# Fitting a nanobody to a CD3324 family protein

How does a binder grip a surface that is part oily and part charged? Covering hydrophobic side chains is favorable, but polar groups stripped of water need new partners. That is the problem at this site on a CD3324 family protein from Phascolarctobacterium sp., where helices flank a short hydrophobic loop. All structures and changes in binding here come from computation, not experiment.

Target: MCYLNGKKVLPQHLLTAIQEYIDGEYIYIPRKTDGKRPWGTATSSKMQTRQRNQEIYSRYNNGTSIGELAAEYFLAPKTVYGIVAKLKS

Starting nanobody: QVQLQESGGGLVQAGGSLRLSCAASGSTSSINAMGWYRQAPGKEREFVAGINRNGDTDYADSVKGRFTISRDNDTVYLQMNSLKPEDTAVYYCAARSGRYYYSPDREIYWGQGTQVTVSS

Folding the sequences together gives this model.
């Protein structure tokens, strides 16, 4: 599992404040910028791929078909099956 | 709005190579993924290859190891090697706008298609 649960990493008052704007969704929290960081592309790409796959799994559980997900993300249906199977276990 | 223009199709003998290009224009900063589909006569349109803004790629099993998708800014390429007669189809470029599933600008755009004919 490649995401952080906000309940486990944030104090409750901050989580409550965030929930006034968005809840039950995935959000990206950028790194603090003390200067431009020139790479980490492969690492950032892995995080973003994991976030995509979590979005796919969430939509599957909410009733979106494998075929619709495949078309939506430009993936082969077999790839979507693999993503769902991996995240289920 | 996004417009897609395919090029690079044509007639080639089995075992040959072709490189398809798809140039996107218009509101291209919102594009999050691009890909190729193909449709042979009497068959349904099928996924060939896709690439997203993160650099993730995927391929249909029938083309893995022979086709390579790549991206340079707003242009996507499909390098097709070791072509077979069964690869004969109209190839369509597609693009998906919207960074997230809930993005209000989420749309899909299609090109007009380019014919690829592989003779035996």
């Amino acid at each position: 599992m490649c995401y952080l649960n906000g309940k486990k990493v944030l104090p409750q008052h901050l989580l409550t404040a965030i929930q006034e704007y968005i809840d039950g969704e995935y959000i990206y929290i950028p790194r603090k910028t003390d200067g431009k960081r020139p790479w980490g592309t492969a690492t950032s790409s892995k995080m973003q791929t994991r976030q995509r796959n979590q979005e796919i799994y969430s939509r599957y559980n909410n009733g979106t078909s494998i075929g619709e997900l495949a078309a939506e993300y430009f993936l082969a249906p077999k790839t979507v099956y693999g993503i769902v199977a991996k995240l289920k276990s | 709005q996004v417009q897609l223009q395919e090029s690079g199709g044509g007639l080639v003998q089995a075992g040959g190579s072709l490189r398809l290009s798809c140039a996107a224009s218009g509101s291209t900063s919102s594009i999050n993924a691009m890909g190729w589909y193909r449709q042979a006569p009497g068959k349904e349109r099928e996924f060939v290859a896709g690439i997203n803004r993160n650099g993730d790629t995927d391929y249909a099993d029938s083309v893995k190891g022979r086709f390579t998708i790549s991206r340079d800014n707003d242009t996507v390429y499909l390098q097709m090697n070791s072509l077979k007669p069964e690869d004969t189809a109209v190839y369509y470029c597609a693009a998906r706008s919207g960074r997230y599933y809930y993005s209000p600008d989420r749309e899909i755009y299609w090109g007009q298609g380019t014919q690829v004919t592989v003779s035996s």

Numbering is sequential along each chain, not by an antibody scheme. Mutations are in the binder, and the residues they touch are the target's. Each variant is built on and compared with the incumbent, the best design so far.

## Asp58→Pro

In CDR2, Asp58 lies against target Leu75 and Thr79, hydrogen bonding to Thr79 and the Ala76 backbone. Can proline stand in?

Result: Computed binding goes down, with no reliable pose. Proline's ring cannot make those hydrogen bonds, a likely cause.

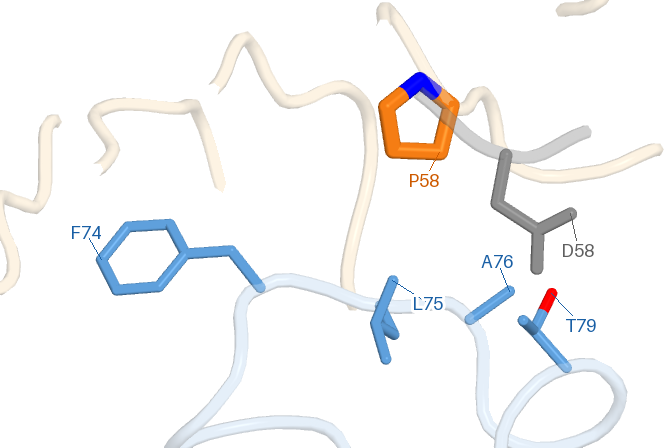
Asp58→Pro beside Leu75, Ala76 and Thr79, with the old side chain gray, the new orange and target residues blue. Here and below, any dashes link polar atoms that lie close in one sampled model; a bond that most other predictions lack is treated as absent in the text.

## Gly35→Met

Gly35 in CDR1 grazes target Phe74. What does a long hydrophobic side chain do here?

Result: The modelled interaction gets weaker, and the pose is uncertain. There may be too little room.

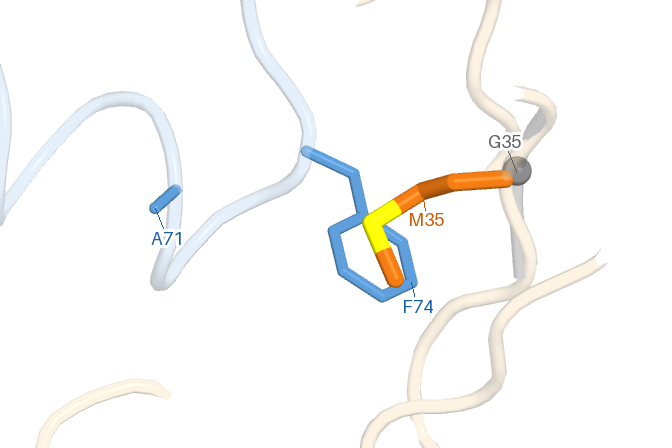
Gly35→Met with target Ala71 and Phe74.

## Asp58→Phe and Tyr102→Gly

What if an aromatic ring replaces Asp58 beside the target loop, while CDR3's Tyr102, with no steady contact, becomes glycine?

Result: This variant is less likely to bind, by the model, and finds no dependable pose. Losing Asp58's hydrogen bonds could explain it, though Gly102 may contribute.

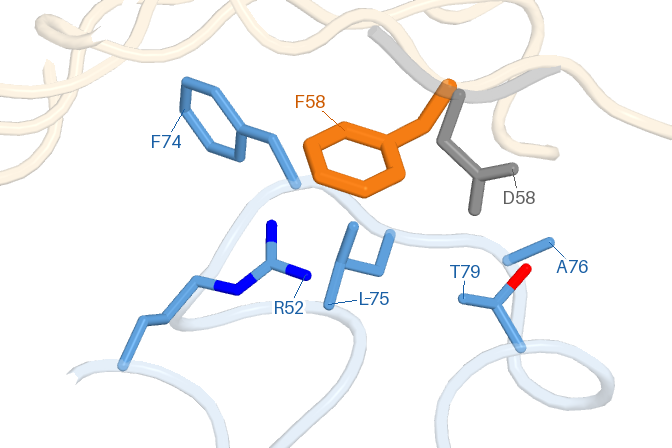
Asp58→Phe with target Leu75, Ala76 and Thr79.

## Gly35→Ser and Asn54→Ser

Gly35 borders target Phe74, and CDR2's Asn54 rests on Gln48. How do two serines fare?

Result: Computed binding falls, and placement is unreliable. Crowding at 35 or lost reach at 54 could be responsible.

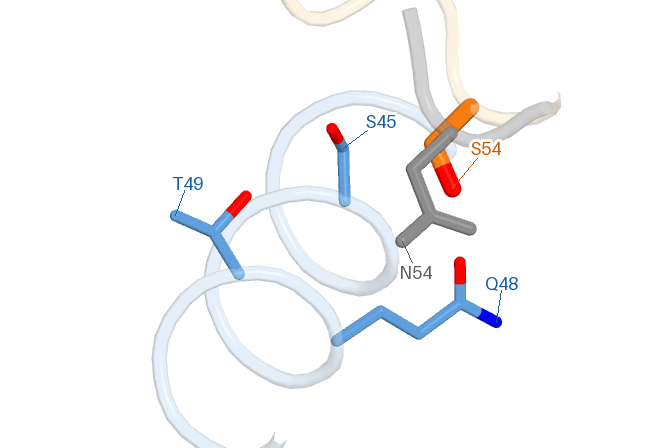
Asn54→Ser with target Ser45, Gln48 and Thr49.

## Ala33→Pro and Tyr102→Glu

Ala33 in CDR1 sits against target Phe74, while Tyr102 has no regular partner. What do a rigid ring and an acid bring?

Result: The modelled interaction gets much stronger, making this the incumbent. The pose shifts: Pro33 meets both Tyr73 and Phe74, and Glu102 brushes Pro11. Proline may stiffen CDR1 against the aromatic rings, but neither mutation can be credited alone.

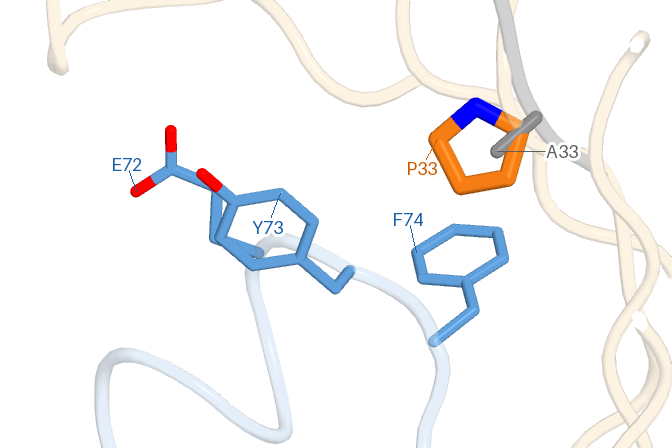
Ala33→Pro with target Glu72, Tyr73 and Phe74.

## Arg96→Ser

CDR3's Arg96 now hydrogen bonds to the backbone of target Ala71 and Glu72 and leans on Glu72 and Phe74. Will a short polar residue serve?

Result: Computed binding drops sharply. Ser96 keeps only Phe74. Binder Tyr37 gains a bond to the Ala71 backbone, but packing on Tyr73, Gln48 and Thr49 is lost elsewhere. Arginine's reach probably helps seat the whole binder.

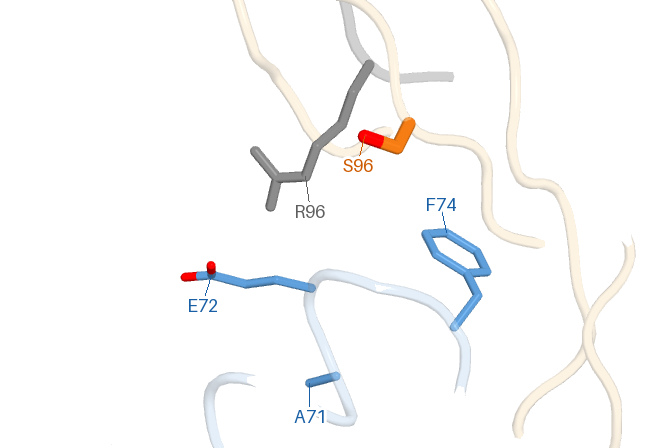
Arg96→Ser with target Ala71, Glu72 and Phe74.

## Ser29→Gly and Ala95→Tyr

Ser29 in CDR1 skims target Leu4, and Ala95 in CDR3 skims Phe74. What follows from shrinking one and enlarging the other?

Result: By the model, binding is far less likely, with no trustworthy pose. Tyrosine may crowd the binder's interior, or glycine may loosen CDR1.

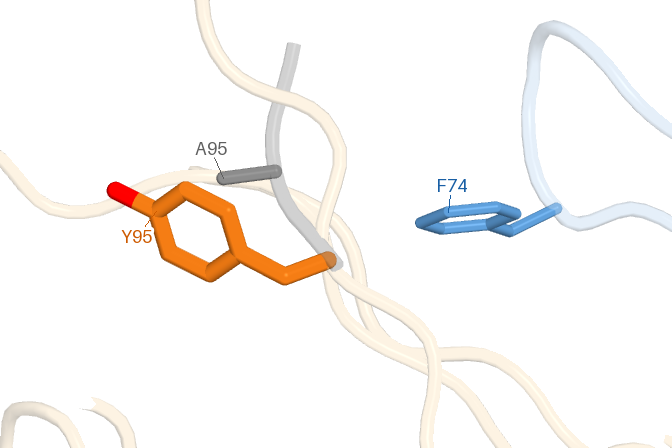
Ala95→Tyr with target Phe74.

## Asn52→Lys

The binder's Asn52, in CDR2, lightly touches the target's Arg52. How is lysine received?

Result: The modelled interaction weakens greatly, and the pose is unresolved. Repulsion between the positive charges is a plausible reason.

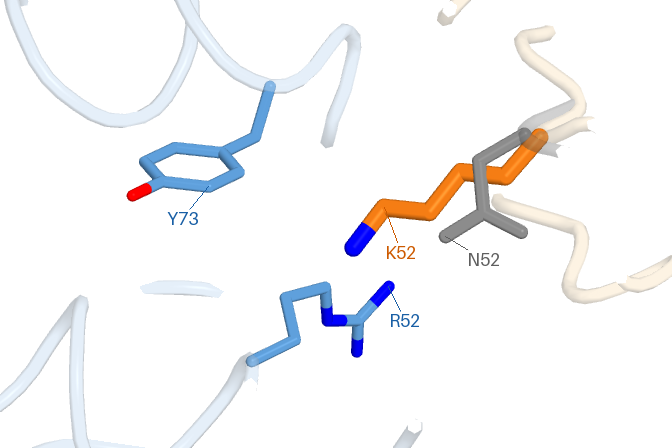
Asn52→Lys with target Arg52 and Tyr73.

## Tyr101→His and Arg106→Gly

In CDR3, Tyr101 lies on target Glu55 and Arg106 just reaches Glu72. Can smaller residues do their work?

Result: Down goes computed binding. The pose shifts and neither new residue holds a steady contact, suggesting that at least one original helps position the loop.

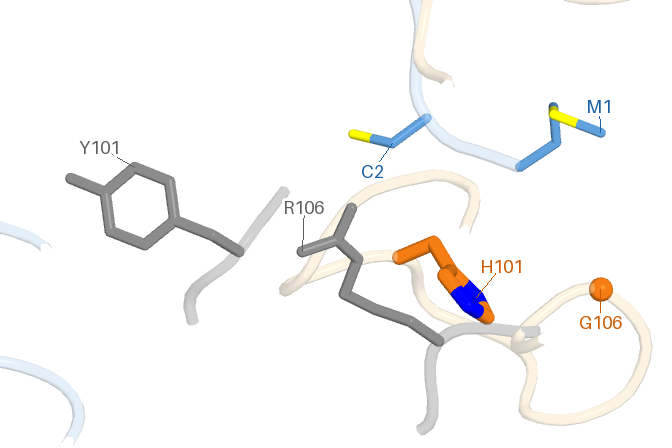
Tyr101→His and Arg106→Gly with target Met1 and Cys2, the old binder overlaid on the new pose.

## Asp56→Trp and Pro104→Leu

CDR2's Asp56 hydrogen bonds to target Thr49 and forms a salt bridge with Arg52; CDR3's Pro104 has no stable partner. What happens with larger hydrophobic residues?

Result: The variant is much less likely to bind, by the model, and cannot be placed reliably. Tryptophan removes a well-paired charge, though losing proline could also reshape CDR3.

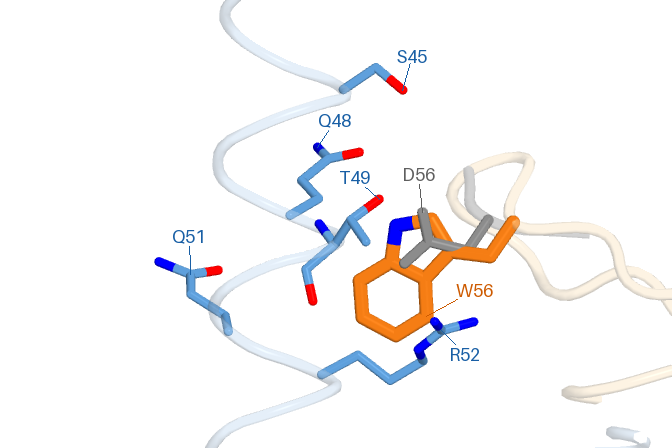
Asp56→Trp with target Gln48, Thr49 and Arg52.

## Asp58→Leu

Asp58 still touches target Leu75 and bonds to Ala76 and Thr79. Does leucine, similar in shape but nonpolar, fit?

Result: Computed binding plunges, leaving no dependable pose. Together with proline, this suggests that packing cannot replace the hydrogen bonds.

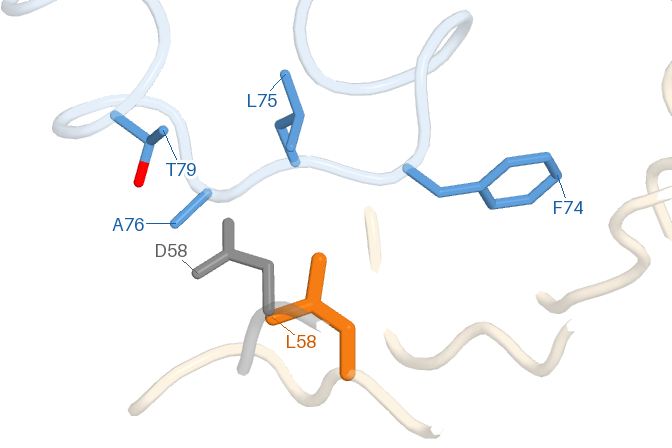
Asp58→Leu with target Leu75, Ala76 and Thr79.

## Met34→Val

Met34 in CDR1 has only glancing contact with target Phe74. Does a shorter, branched side chain matter?

Result: The modelled interaction is about the same, and the incumbent stays. Valine keeps the faint contact, so this side chain probably does little at the interface.

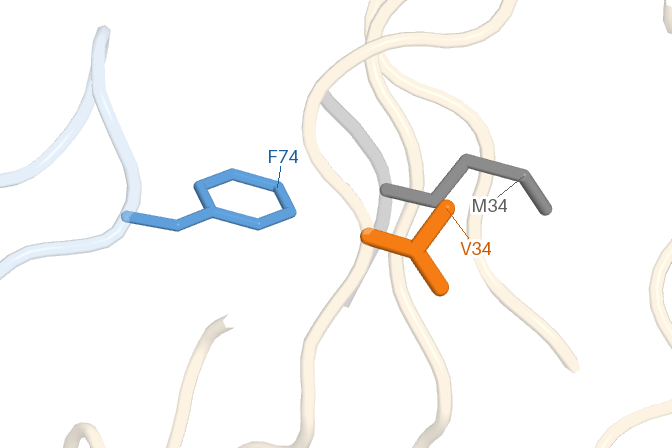
Met34→Val with target Phe74.

## Met34→Ile and Ile51→Trp

What if Met34, near target Phe74, becomes isoleucine, while CDR2's Ile51, lacking steady contact, becomes tryptophan?

Result: Computed binding goes far down, and the pose is uncertain. Since valine is tolerated at 34, tryptophan's bulk is the likelier cause, though it is not tested alone.

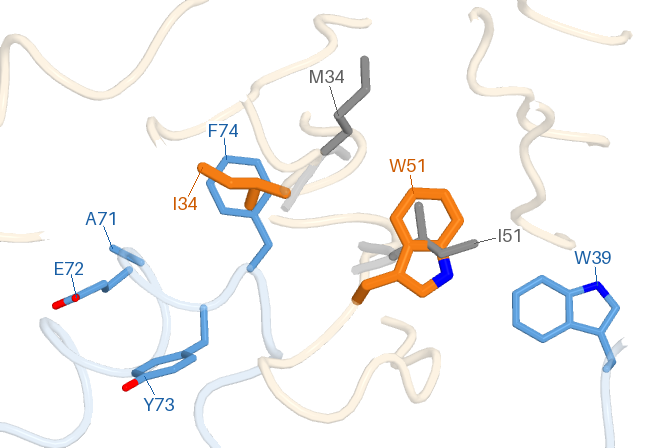
Met34→Ile and Ile51→Trp with target Glu72, Tyr73 and Phe74.

## Asn54→Asp

Asn54 rests on target Gln48, and its backbone hydrogen bonds to Ser45. What does swapping amide for acid change?

Result: Computed binding goes up, and this becomes the incumbent. In a shifted pose, Asp54 lies against Lys46 and Gln48 and hydrogen bonds to Thr49 and the backbone of Gln48 and Thr49. Binder Asn32 gains a bond to Gln48, and Asn52 one to Thr49. Asp56 trades its Arg52 salt bridge for one with Lys46, while Arg96 leaves Phe74. A carboxylate probably suits the backbone NH groups and nearby positive charge.

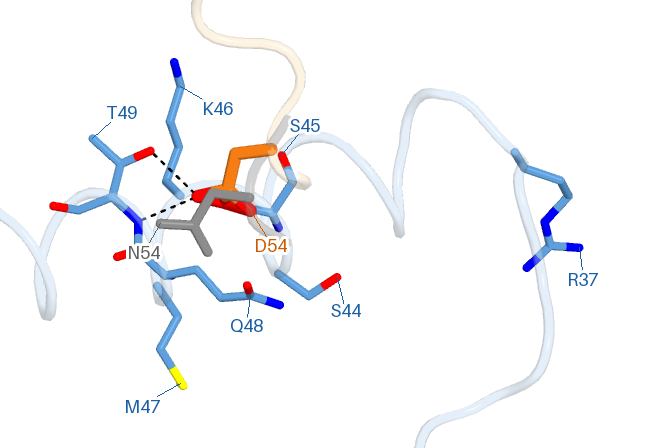
Asn54→Asp with target Ser45, Lys46, Gln48 and Thr49.

## Tyr59→Phe and Glu102→Tyr

The binder's Tyr59, in CDR2, brushes target Ala76, and Glu102 now has no steady partner. What comes of removing a hydroxyl and restoring the original tyrosine?

Result: The modelled interaction gets much weaker. Phe59 still brushes Ala76, and Tyr102 grazes Val9. As the pose shifts, Asp56 abandons Lys46 and Thr49 for Arg52, and Arg96 loses its Glu72 salt bridge while regaining Ala71 and Phe74. Glu102 may matter indirectly, but the mutated residues' own contacts do not explain the drop.

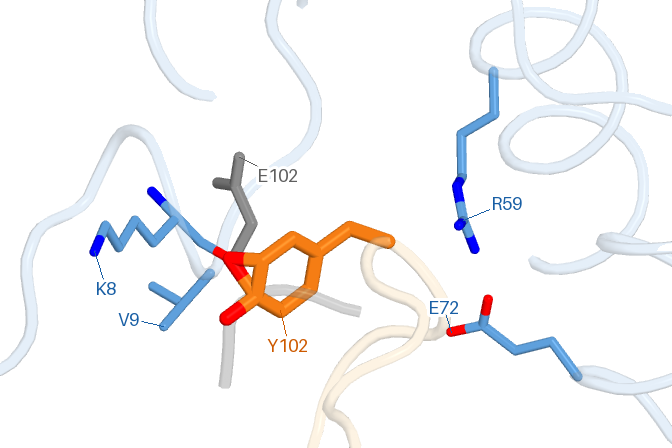
Glu102→Tyr with target Lys8, Val9, Arg59 and Glu72.

## Ala94→Gly

At the base of CDR3, Ala94 presses on target Phe74. How much does one methyl group count?

Result: Binding becomes far less likely, by the model. Gly94 hardly reaches Phe74, and the pose shifts. Binder Trp110 meets that ring and Ile108 meets Glu72, but Arg106 nears the like-charged Arg59, and Asn52 and Asp54 lose hydrogen bonds. The methyl probably holds Phe74 in register.

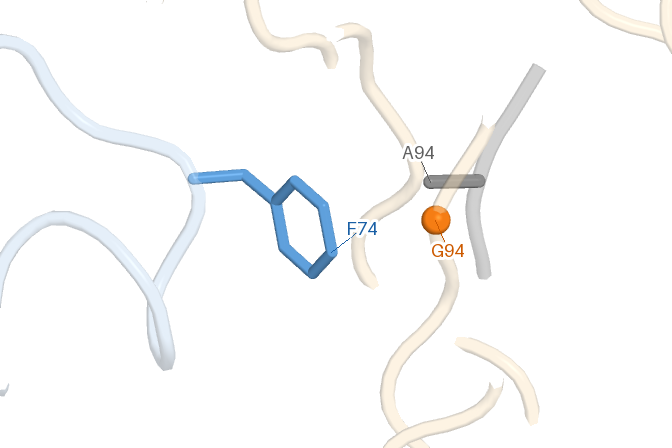
Ala94→Gly with target Phe74.

## Asp58→Asn and Arg96→Val

Asp58 bonds to target Ala76 and Thr79; Arg96 holds Glu72 by a salt bridge and a bond to its backbone. Can neutral residues substitute?

Result: Computed binding falls steeply, with no reliable pose. Both positions are sensitive on their own, so whether asparagine alone would serve remains open.

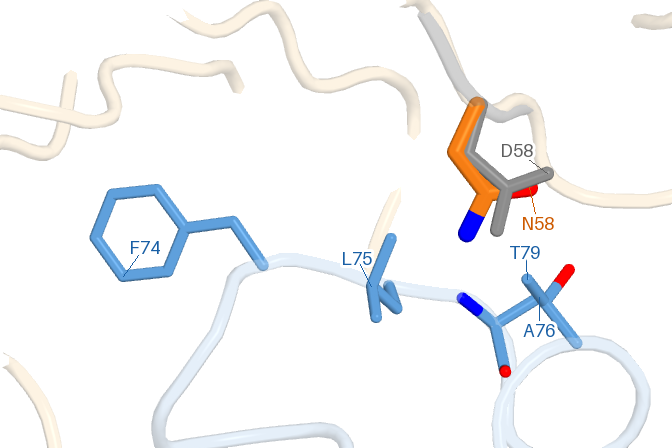
Asp58→Asn with target Leu75, Ala76 and Thr79.

## What this target wants

The best design carries Ala33→Pro, Tyr102→Glu and Asn54→Asp. Its predicted binding is far stronger than the starting design's, with a confidently modelled interface.

Final nanobody: QVQLQESGGGLVQAGGSLRLSCAASGSTSSINPMGWYRQAPGKEREFVAGINRDGDTDYADSVKGRFTISRDNDTVYLQMNSLKPEDTAVYYCAARSGRYYESPDREIYWGQGTQVTVSS

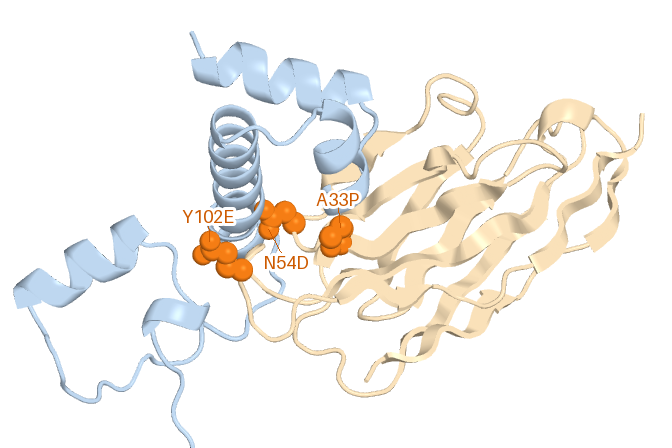
The final complex, target pale blue and binder pale orange, with side chains that differ from the start as orange spheres.

The predictions favor a snug hydrophobic pocket for target Phe74, built from binder Pro33, Tyr37, Phe47, Ala94 and Ile108. Keep the methyl at 94 and leave Gly35 small.

Around that pocket, they favor matched polar groups: Asp58 for target Thr79 and the Ala76 backbone, Asp54 and Asp56 for the stretch from Lys46 to Thr49, and long, positive Arg96 for Glu72. Binder Arg106 also pairs with Glu72, Asp61 with Lys78, and Tyr101 lies on Glu55 and Arg59. Glu102 is worth retaining, though its role is unresolved.

The predictions argue against hydrophobic residues at 58, lysine at 52 and shortening Arg96. Bulky aromatics at 51, 56 and 95 also look risky, though each is tested only alongside another mutation.